# Exploring a nanobody interface with an Okeania IPT/TIG domain protein

The target was an IPT/TIG domain-containing protein from an unclassified Okeania.

Target sequence: MMIKYQNKCILSVKKADNLMNVYLNADSGEANGTLFGYSTNGLGAAPPNATVDLVPALQGVGGSGKLSIIGANFSGGGSMEVEIVTDGTSHQVVNENLGVFTSKMWSVDIQKN

Starting nanobody, numbered sequentially like the target: QVKLEESGGGLVQAGGSLRLSCAASGRTSDFEAEGWFRQTPGKERELVAAIFRIGGATHYADSVKGRFTISRDNAKSTVYLQMNSLKPEDTAVYYCAASGLNSEPKYWGPGTQVTVSS

Backbone model:
């Protein structure tokens, strides 16, 4: 999936049951550290509707990069829902339930216009 | 060729302790989840404890919280289950399990019997 942005690029994590990490790689593959991390550790539900402004991290890698979203479910429903909001457009990039003892990575290419 | 092999099972009295080990070989650097399941005859296999590399997060079934501890030694490619305050209800075949990212097939060991006598 490719997403283009001009001025606004916001990560919106709506569901992350039980665990989710998000990080950004430069086109050279160098990671820009963890941008979002959440784990229930057996407590509570999905995180409160969390948002992260991606523009500072994107500027750090030259304006474009690959966003890696890793989710994991120990047990239960495993609902994962993530959107990326750009300049007036919302992009659903994750919407699925993971099985028990399952993890998945979703990759999103993000380019500056 | 991933292989998992459990050890440390056996017979123990109620209140006692056992430590299970799961040695992994093959392409283990791709694992994202490792854990322990158990099964008694006539019942479905149930998750006992899991550890994920992402965030170092651990999870336990309610029935074992406070009594069991999962840990991992990355240098040895080994996952441990420390089982304390054992009860007859913990009697089961214990299976080591591992999986990679992107819903890759789960890997299972052959299982080790744990029997807790009263």
């Amino acid at each position: 999936m490719m997403i283009k942005y001009q001025n606004k690029c916001i990560l919106s994590v709506k569901k992350a049951d039980n665990l989710m990490n998000v990080y950004l790689n430069a086109d050279s593959g160098e990671a820009n550290g963890t941008l979002f991390g959440y784990s229930t550790n057996g407590l509570g539900a999905a995180p409160p509707n969390a948002t992260v402004d991606l523009v500072p991290a994107l500027q750090g890698v030259g304006g474009s990069g690959k966003l890696s979203i890793i989710g994991a479910n120990f047990s239960g429903g495993g609902s994962m829902e993530v959107e990326i909001v750009t300049d007036g457009t919302s992009h659903q990039v994750v919407n699925e339930n993971l099985g028990v003892f399952t993890s998945k990575m979703w990759s999103v290419d993000i380019q500056k216009n | 060729q991933v292989k998992l092999e459990e050890s440390g099972g056996g017979l123990v009295q109620a209140g006692g302790s056992l430590r299970l080990s799961c040695a992994a070989s093959g392409r283990t650097s791709d694992f994202e989840a490792e854990g322990w399941f158990r099964q008694t005859p006539g019942k479905e296999r149930e998750l006992v404890a899991a550890i994920f590399r992402i965030g170092g997060a651990t999870h336990y079934a309610d029935s074992v919280k406070g009594r069991f501890t999962i840990s991992r030694d990355n240098a040895k490619s080994t996952v441990y289950l420390q089982m304390n305050s054992l009860k007859p209800e913990d009697t089961a075949v214990y299976y080591c399990a591992a999986s990679g990212l992107n819903s890759e097939p789960k890997y299972w060991g052959p299982g080790t019997q744990v029997t807790v006598s009263s």

All structures and outcomes here came from computer predictions, and none was checked by experiment.

## CDR1 and its neighbors

The first mutant, A33P/E34N in CDR1, was predicted to bind worse than the starting design. The binder's A33 had rested against the target's F101, which E34 only grazed. The mutant could not be placed reliably on the target, so its contacts were unknown. Proline may have distorted the backbone here, and both substitutions were dropped.

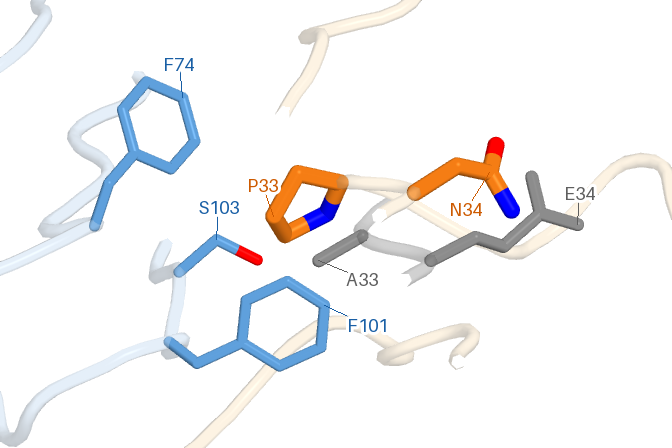
A33P/E34N near the target's F74, F101 and S103, with old side chains in gray, new ones in orange and target residues in blue. Dashes in these pictures mark polar contacts in a single prediction; the text counts only contacts that most of the models share.

E32A/A33M was predicted to bind far more tightly and became the best design so far. Position 32 only brushed the target's S103, before and after. M33 kept alanine's contact with the target's F101 and also reached F74 and T102. Nearby, the binder's F52 gained the target's L19 and I70, while I54 lost I70. Methionine's long, flexible, nonpolar side chain plausibly filled space between the target's aromatic rings, though E32A may have contributed.

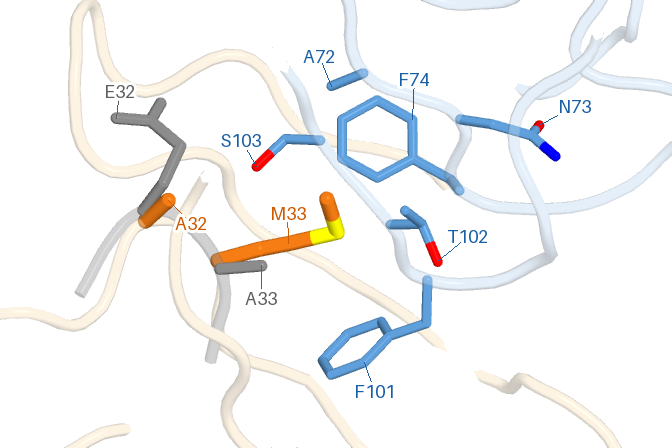
E32A/A33M with the target's A72, N73, F74, F101, T102 and S103.

Adding G35S/A50V/L101I was computed to be highly unfavorable, and the mutant was discarded. The binder's G35 had sat at the edge of the target's F101, A50 against F74 and F101, and L101 along S103, K104 and M105. No dependable pose emerged. Enlarging two small residues beside the aromatic rings may have crowded them, but the branching of I101 could also have mattered.

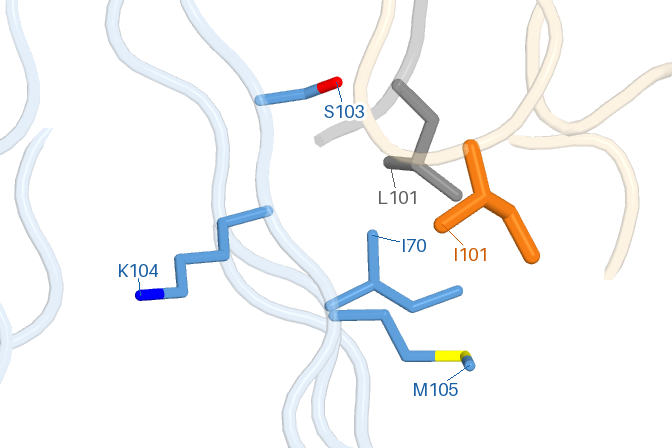
L101I beside the target's I70, S103, K104 and M105.

## CDR2 and the target's strands

F52W/G100N/L101T was predicted to weaken binding and was not kept. The binder's F52 had spanned the target's L19, I70, A72, F74 and S103, and the larger tryptophan held all but F74. N100, like glycine, hardly met the target. T101 lost leucine's contact with the target's S103, and the binder's S99 lost its hydrogen bond to the F101 backbone. These scattered losses suggested a poorer fit without singling out one substitution.

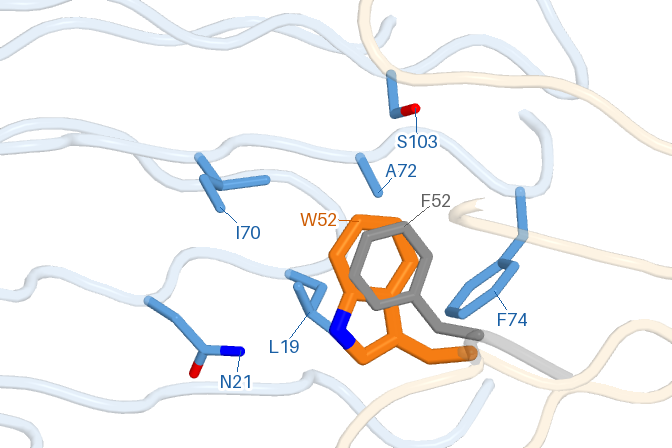
F52W among the target's L19, N21, I70, A72, F74 and S103.

I51L/T58H left predicted binding essentially unchanged, so the best design so far stood. Either side chain at 51 only skimmed the target's F74, and neither residue at 58 made lasting contact. A few contacts shifted elsewhere, but these two CDR2 positions seemed to contribute little directly.

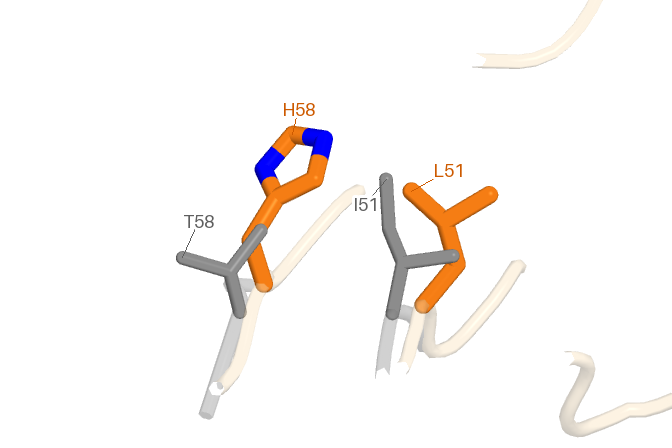
I51L/T58H, with no target residue near enough to be drawn.

## Around positions 35 and 100

The G35D/G100Q mutant was predicted to bind much more weakly and was set aside. Both glycines had lain just within reach of the target, G35 by F101 and G100 by S103. With no trustworthy pose, any explanation was tentative, but aspartate at 35 would have brought both bulk and charge close to a nonpolar ring.

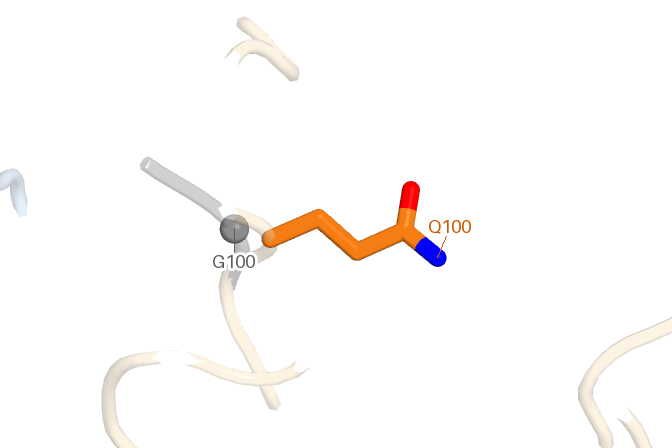
G100Q, with the mutant laid onto the earlier design's pose and no target residue close enough to show.

For E34I/G35V, the computed effect was again strongly unfavorable, and neither substitution survived. The binder shifted on the target. Positions 34 and 35 both lost their slight contact with the target's F101, and V35 grazed F74 instead. The binder's M33 and A50 also came off F101. Serine, aspartate and valine at 35 had now all accompanied large losses, suggesting a shortage of room whatever the polarity.

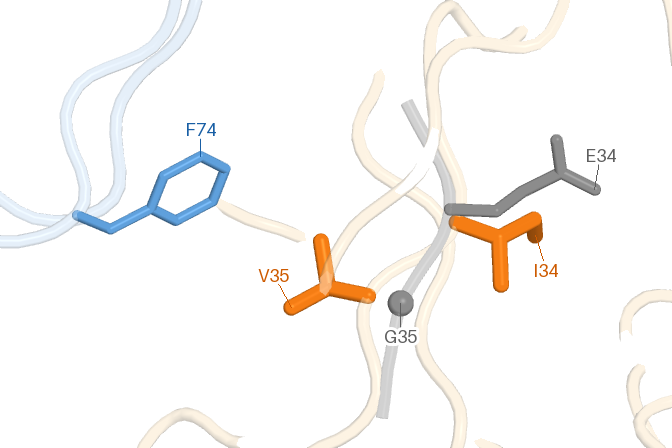
E34I/G35V near the target's F74, with the old binder laid onto the new pose.

## CDR3 along the target's strand

A97D/N102D/S103D, all in the binder's CDR3, was predicted to bind worse and was rejected. D102 preserved asparagine's hydrogen bonds to the backbone of the target's S103 and M105, and D103 remained peripheral. D97 still lay against the target's F101, while the binder's A50 lost that ring. Putting a carboxylate against phenylalanine, where it would be partly shielded from water, was one likely cost.

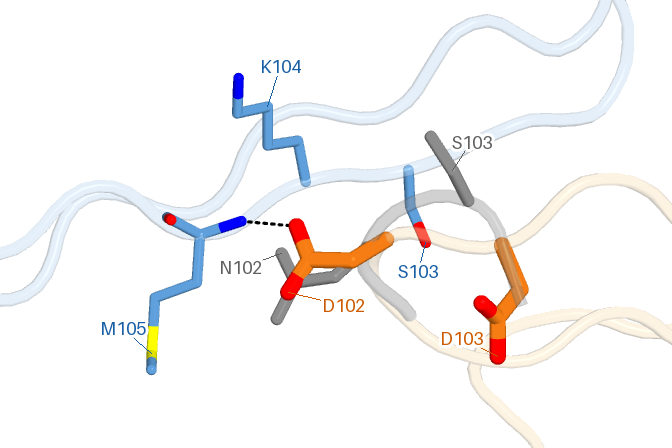
The binder's N102D/S103D alongside the target's S103, K104 and M105.

Binding was also predicted to weaken with A97V/L101D, which went no further. V97 kept alanine's contact with the target's F101. D101, however, gave up leucine's packing along the target's S103, K104 and M105 and only brushed S103. A short, charged side chain seemed a poor replacement for that nonpolar cover.

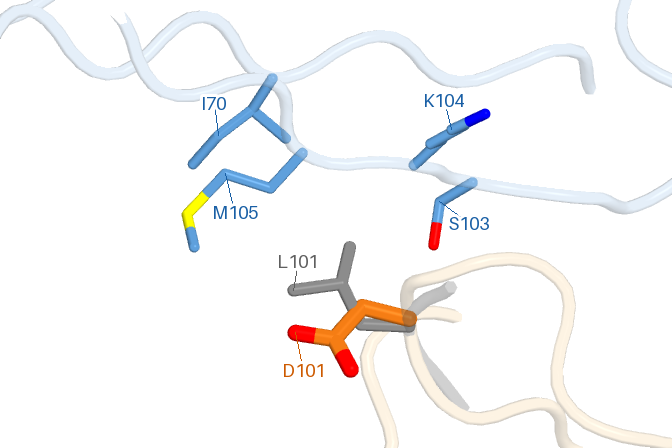
L101D with the target's I70, S103, K104 and M105.

## Side chains at 52 and 101

E34L/F52L was computed to be unfavorable and was left behind. Position 34 stayed at the fringe of the target's F101. L52 kept the target's L19 and A72 but no longer reached I70, F74 or S103. Leucine retained the nonpolar character, so the broad face of the phenyl ring was probably what the binder missed.

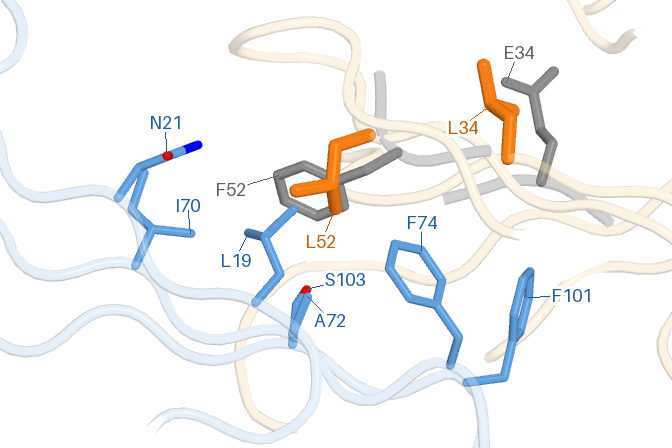
E34L/F52L with the target's L19, N21, I70, A72, F74, F101 and S103.

M33L/F52L/L101R was predicted to bind far worse, leaving the best design so far in place. L33 still met the target's F74 and F101, trading T102 for S103. L52 held only I70, and R101 merely skimmed S103 and M105. The binder's H59 also lost a hydrogen bond to the target's S75. Thinner packing in CDR2 and CDR3 at once could have accounted for the size of the drop.

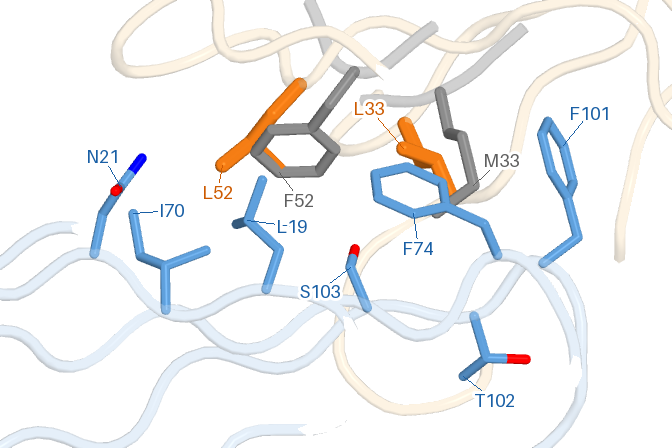
M33L/F52L near the target's L19, I70, F74, F101, T102 and S103.

With L101Q/N102H, the nanobody was predicted to bind more weakly, and the pair was dropped. Q101 made only glancing contact with the stretch leucine had covered. The binder's N102 had paired backbone to backbone with the target's S103, packed against K104 and hydrogen bonded to the M105 backbone. H102 did none of this, suggesting that CDR3 had loosened from the strand.

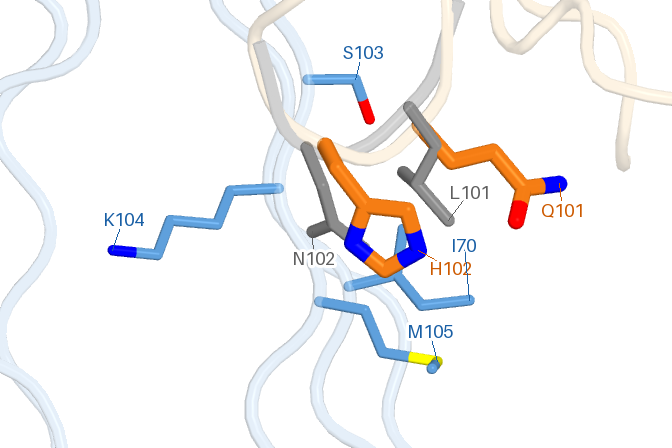
L101Q/N102H beside the target's I70, S103, K104 and M105.

G35I/L101D/K106R was predicted to weaken binding sharply and was not carried forward. The pose moved, taking I35 and R106 out of steady contact with the target, where K106 had leaned on F101. In this arrangement D101 touched the target's K104 and hydrogen bonded to the M105 backbone, but the binder's M33 and A50 lost F101. That echoed the G35V mutant and again pointed to crowding at 35.

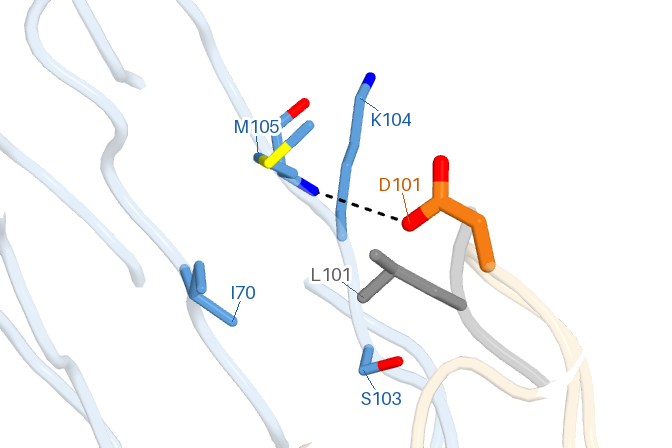
L101D near the target's I70, S103, K104 and M105.

## The rim of the interface and the F101 contact

E34D/G100F was predicted to bind better and took over as the best design so far. D34 grazed the target's F101 just as glutamate had, and F100 was as marginal to the target's S103 as glycine. The contacts therefore did not explain the gain. An effect on the binder's own loop shape was possible, from either substitution.

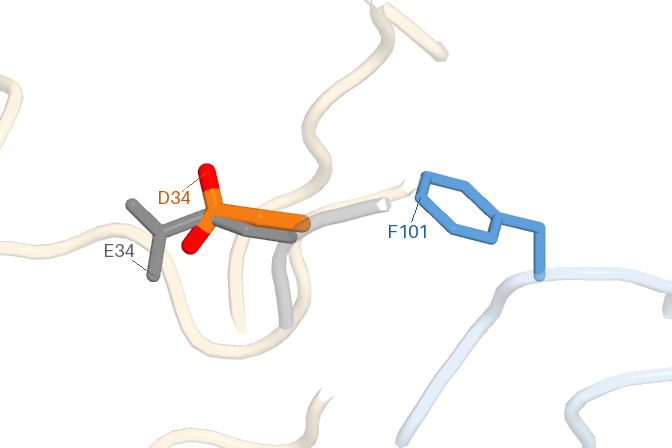
E34D next to the target's F101.

M33A/D34E, which restored two starting residues, was computed to be very unfavorable, so M33 and D34 stayed. A33 kept the target's F101 but lost F74, and the binder's framework residue L47 also lost F101. Position 34 remained marginal. This supported the idea that methionine usefully bridged the rings, although the accompanying D34E prevented a clean test.

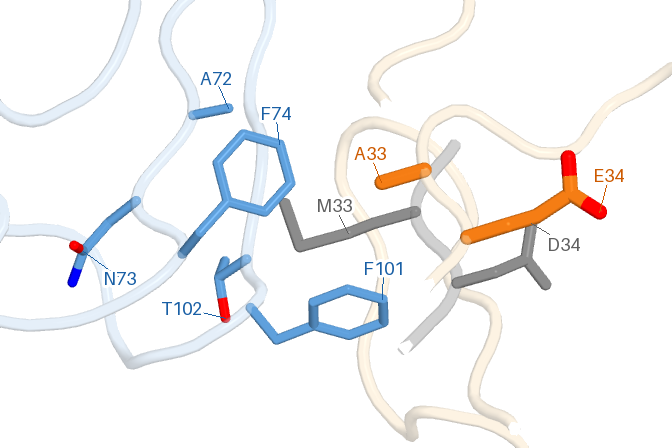
M33A/D34E with the target's A72, N73, F74, F101 and T102.

F31I/G55T/A57S was predicted to strengthen binding, making it the new best design so far. Position 31 had no steady target contact in either form, and S57, like alanine, lightly touched the target's L19, S39 and F74. T55 packed against the target's L19, where glycine had made no stable contact. That extra nonpolar contact was the most visible explanation, though the substitutions were never separated.

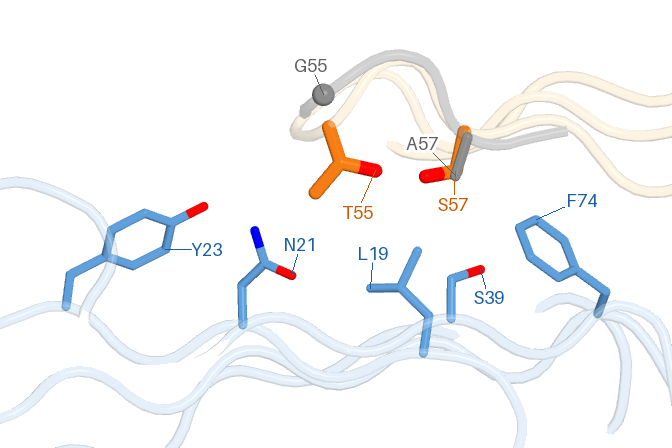
G55T/A57S near the target's L19, N21, Y23, S39 and F74.

D34N/A97P/L101S was predicted to bind much worse and was discarded. N34 stayed peripheral and P97 still met the target's F101, but S101 kept only a faint touch on S103. The binder's F52 lost the target's S103, I54 lost I70, and K106 lost a hydrogen bond to the V100 backbone. Serine was probably too small to replace leucine, and proline may have disturbed the base of CDR3.

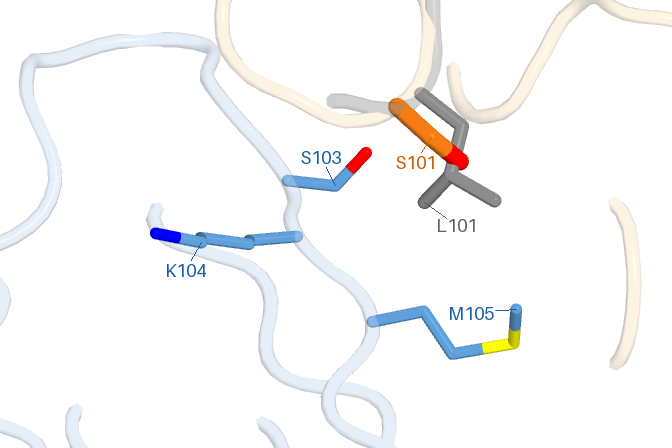
L101S facing the target's S103, K104 and M105.

## What the target wants from a binder

The best design overall carried F31I/E32A/A33M/E34D/G55T/A57S/G100F. It had a confidently modelled interface and was predicted to bind far better than the starting nanobody.

Final sequence: QVKLEESGGGLVQAGGSLRLSCAASGRTSDIAMDGWFRQTPGKERELVAAIFRITGSTHYADSVKGRFTISRDNAKSTVYLQMNSLKPEDTAVYYCAASFLNSEPKYWGPGTQVTVSS

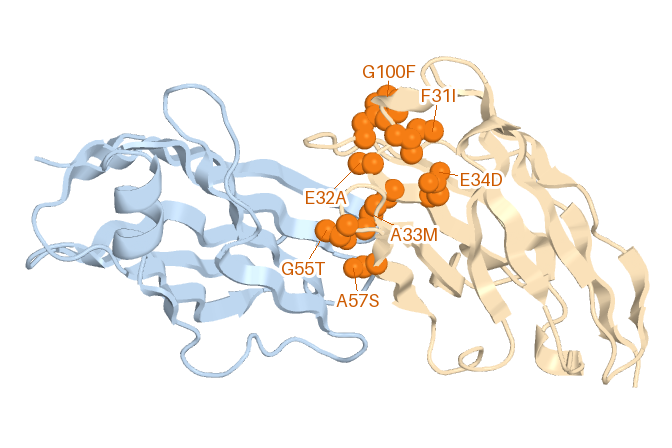
The final complex, with the target in pale blue, the binder in pale orange and side chains that differ from the start as orange spheres.

The predictions favored a close nonpolar fit around the target's F74 and F101. The binder's M33, L47 and A50 touched both rings, while F37, A97, S99 and K106 further enclosed F101. A long, flexible side chain seemed to suit 33, with small ones at 50 and 97. Over the target's L19, I70 and A72, phenylalanine at 52 fared better than mutants carrying leucine or tryptophan, with I54 and T55 extending the cover.

In CDR3, the predictions favored leucine at 101 lying along the target's S103 to M105, and N102 hydrogen bonding to that strand's backbone. The binder's S99 and K106 added hydrogen bonds to the backbone of the target's F101 and V100, and H59 in CDR2 added one to S75.

The clearest things to avoid were any side chain in place of the binder's G35 and any replacement of its L101, especially a short or polar one. Every mutant with such a change was predicted to bind worse, though always in company with other substitutions. The computed gains came from mutants that left those residues alone and reached further at 33 or adjusted the rim.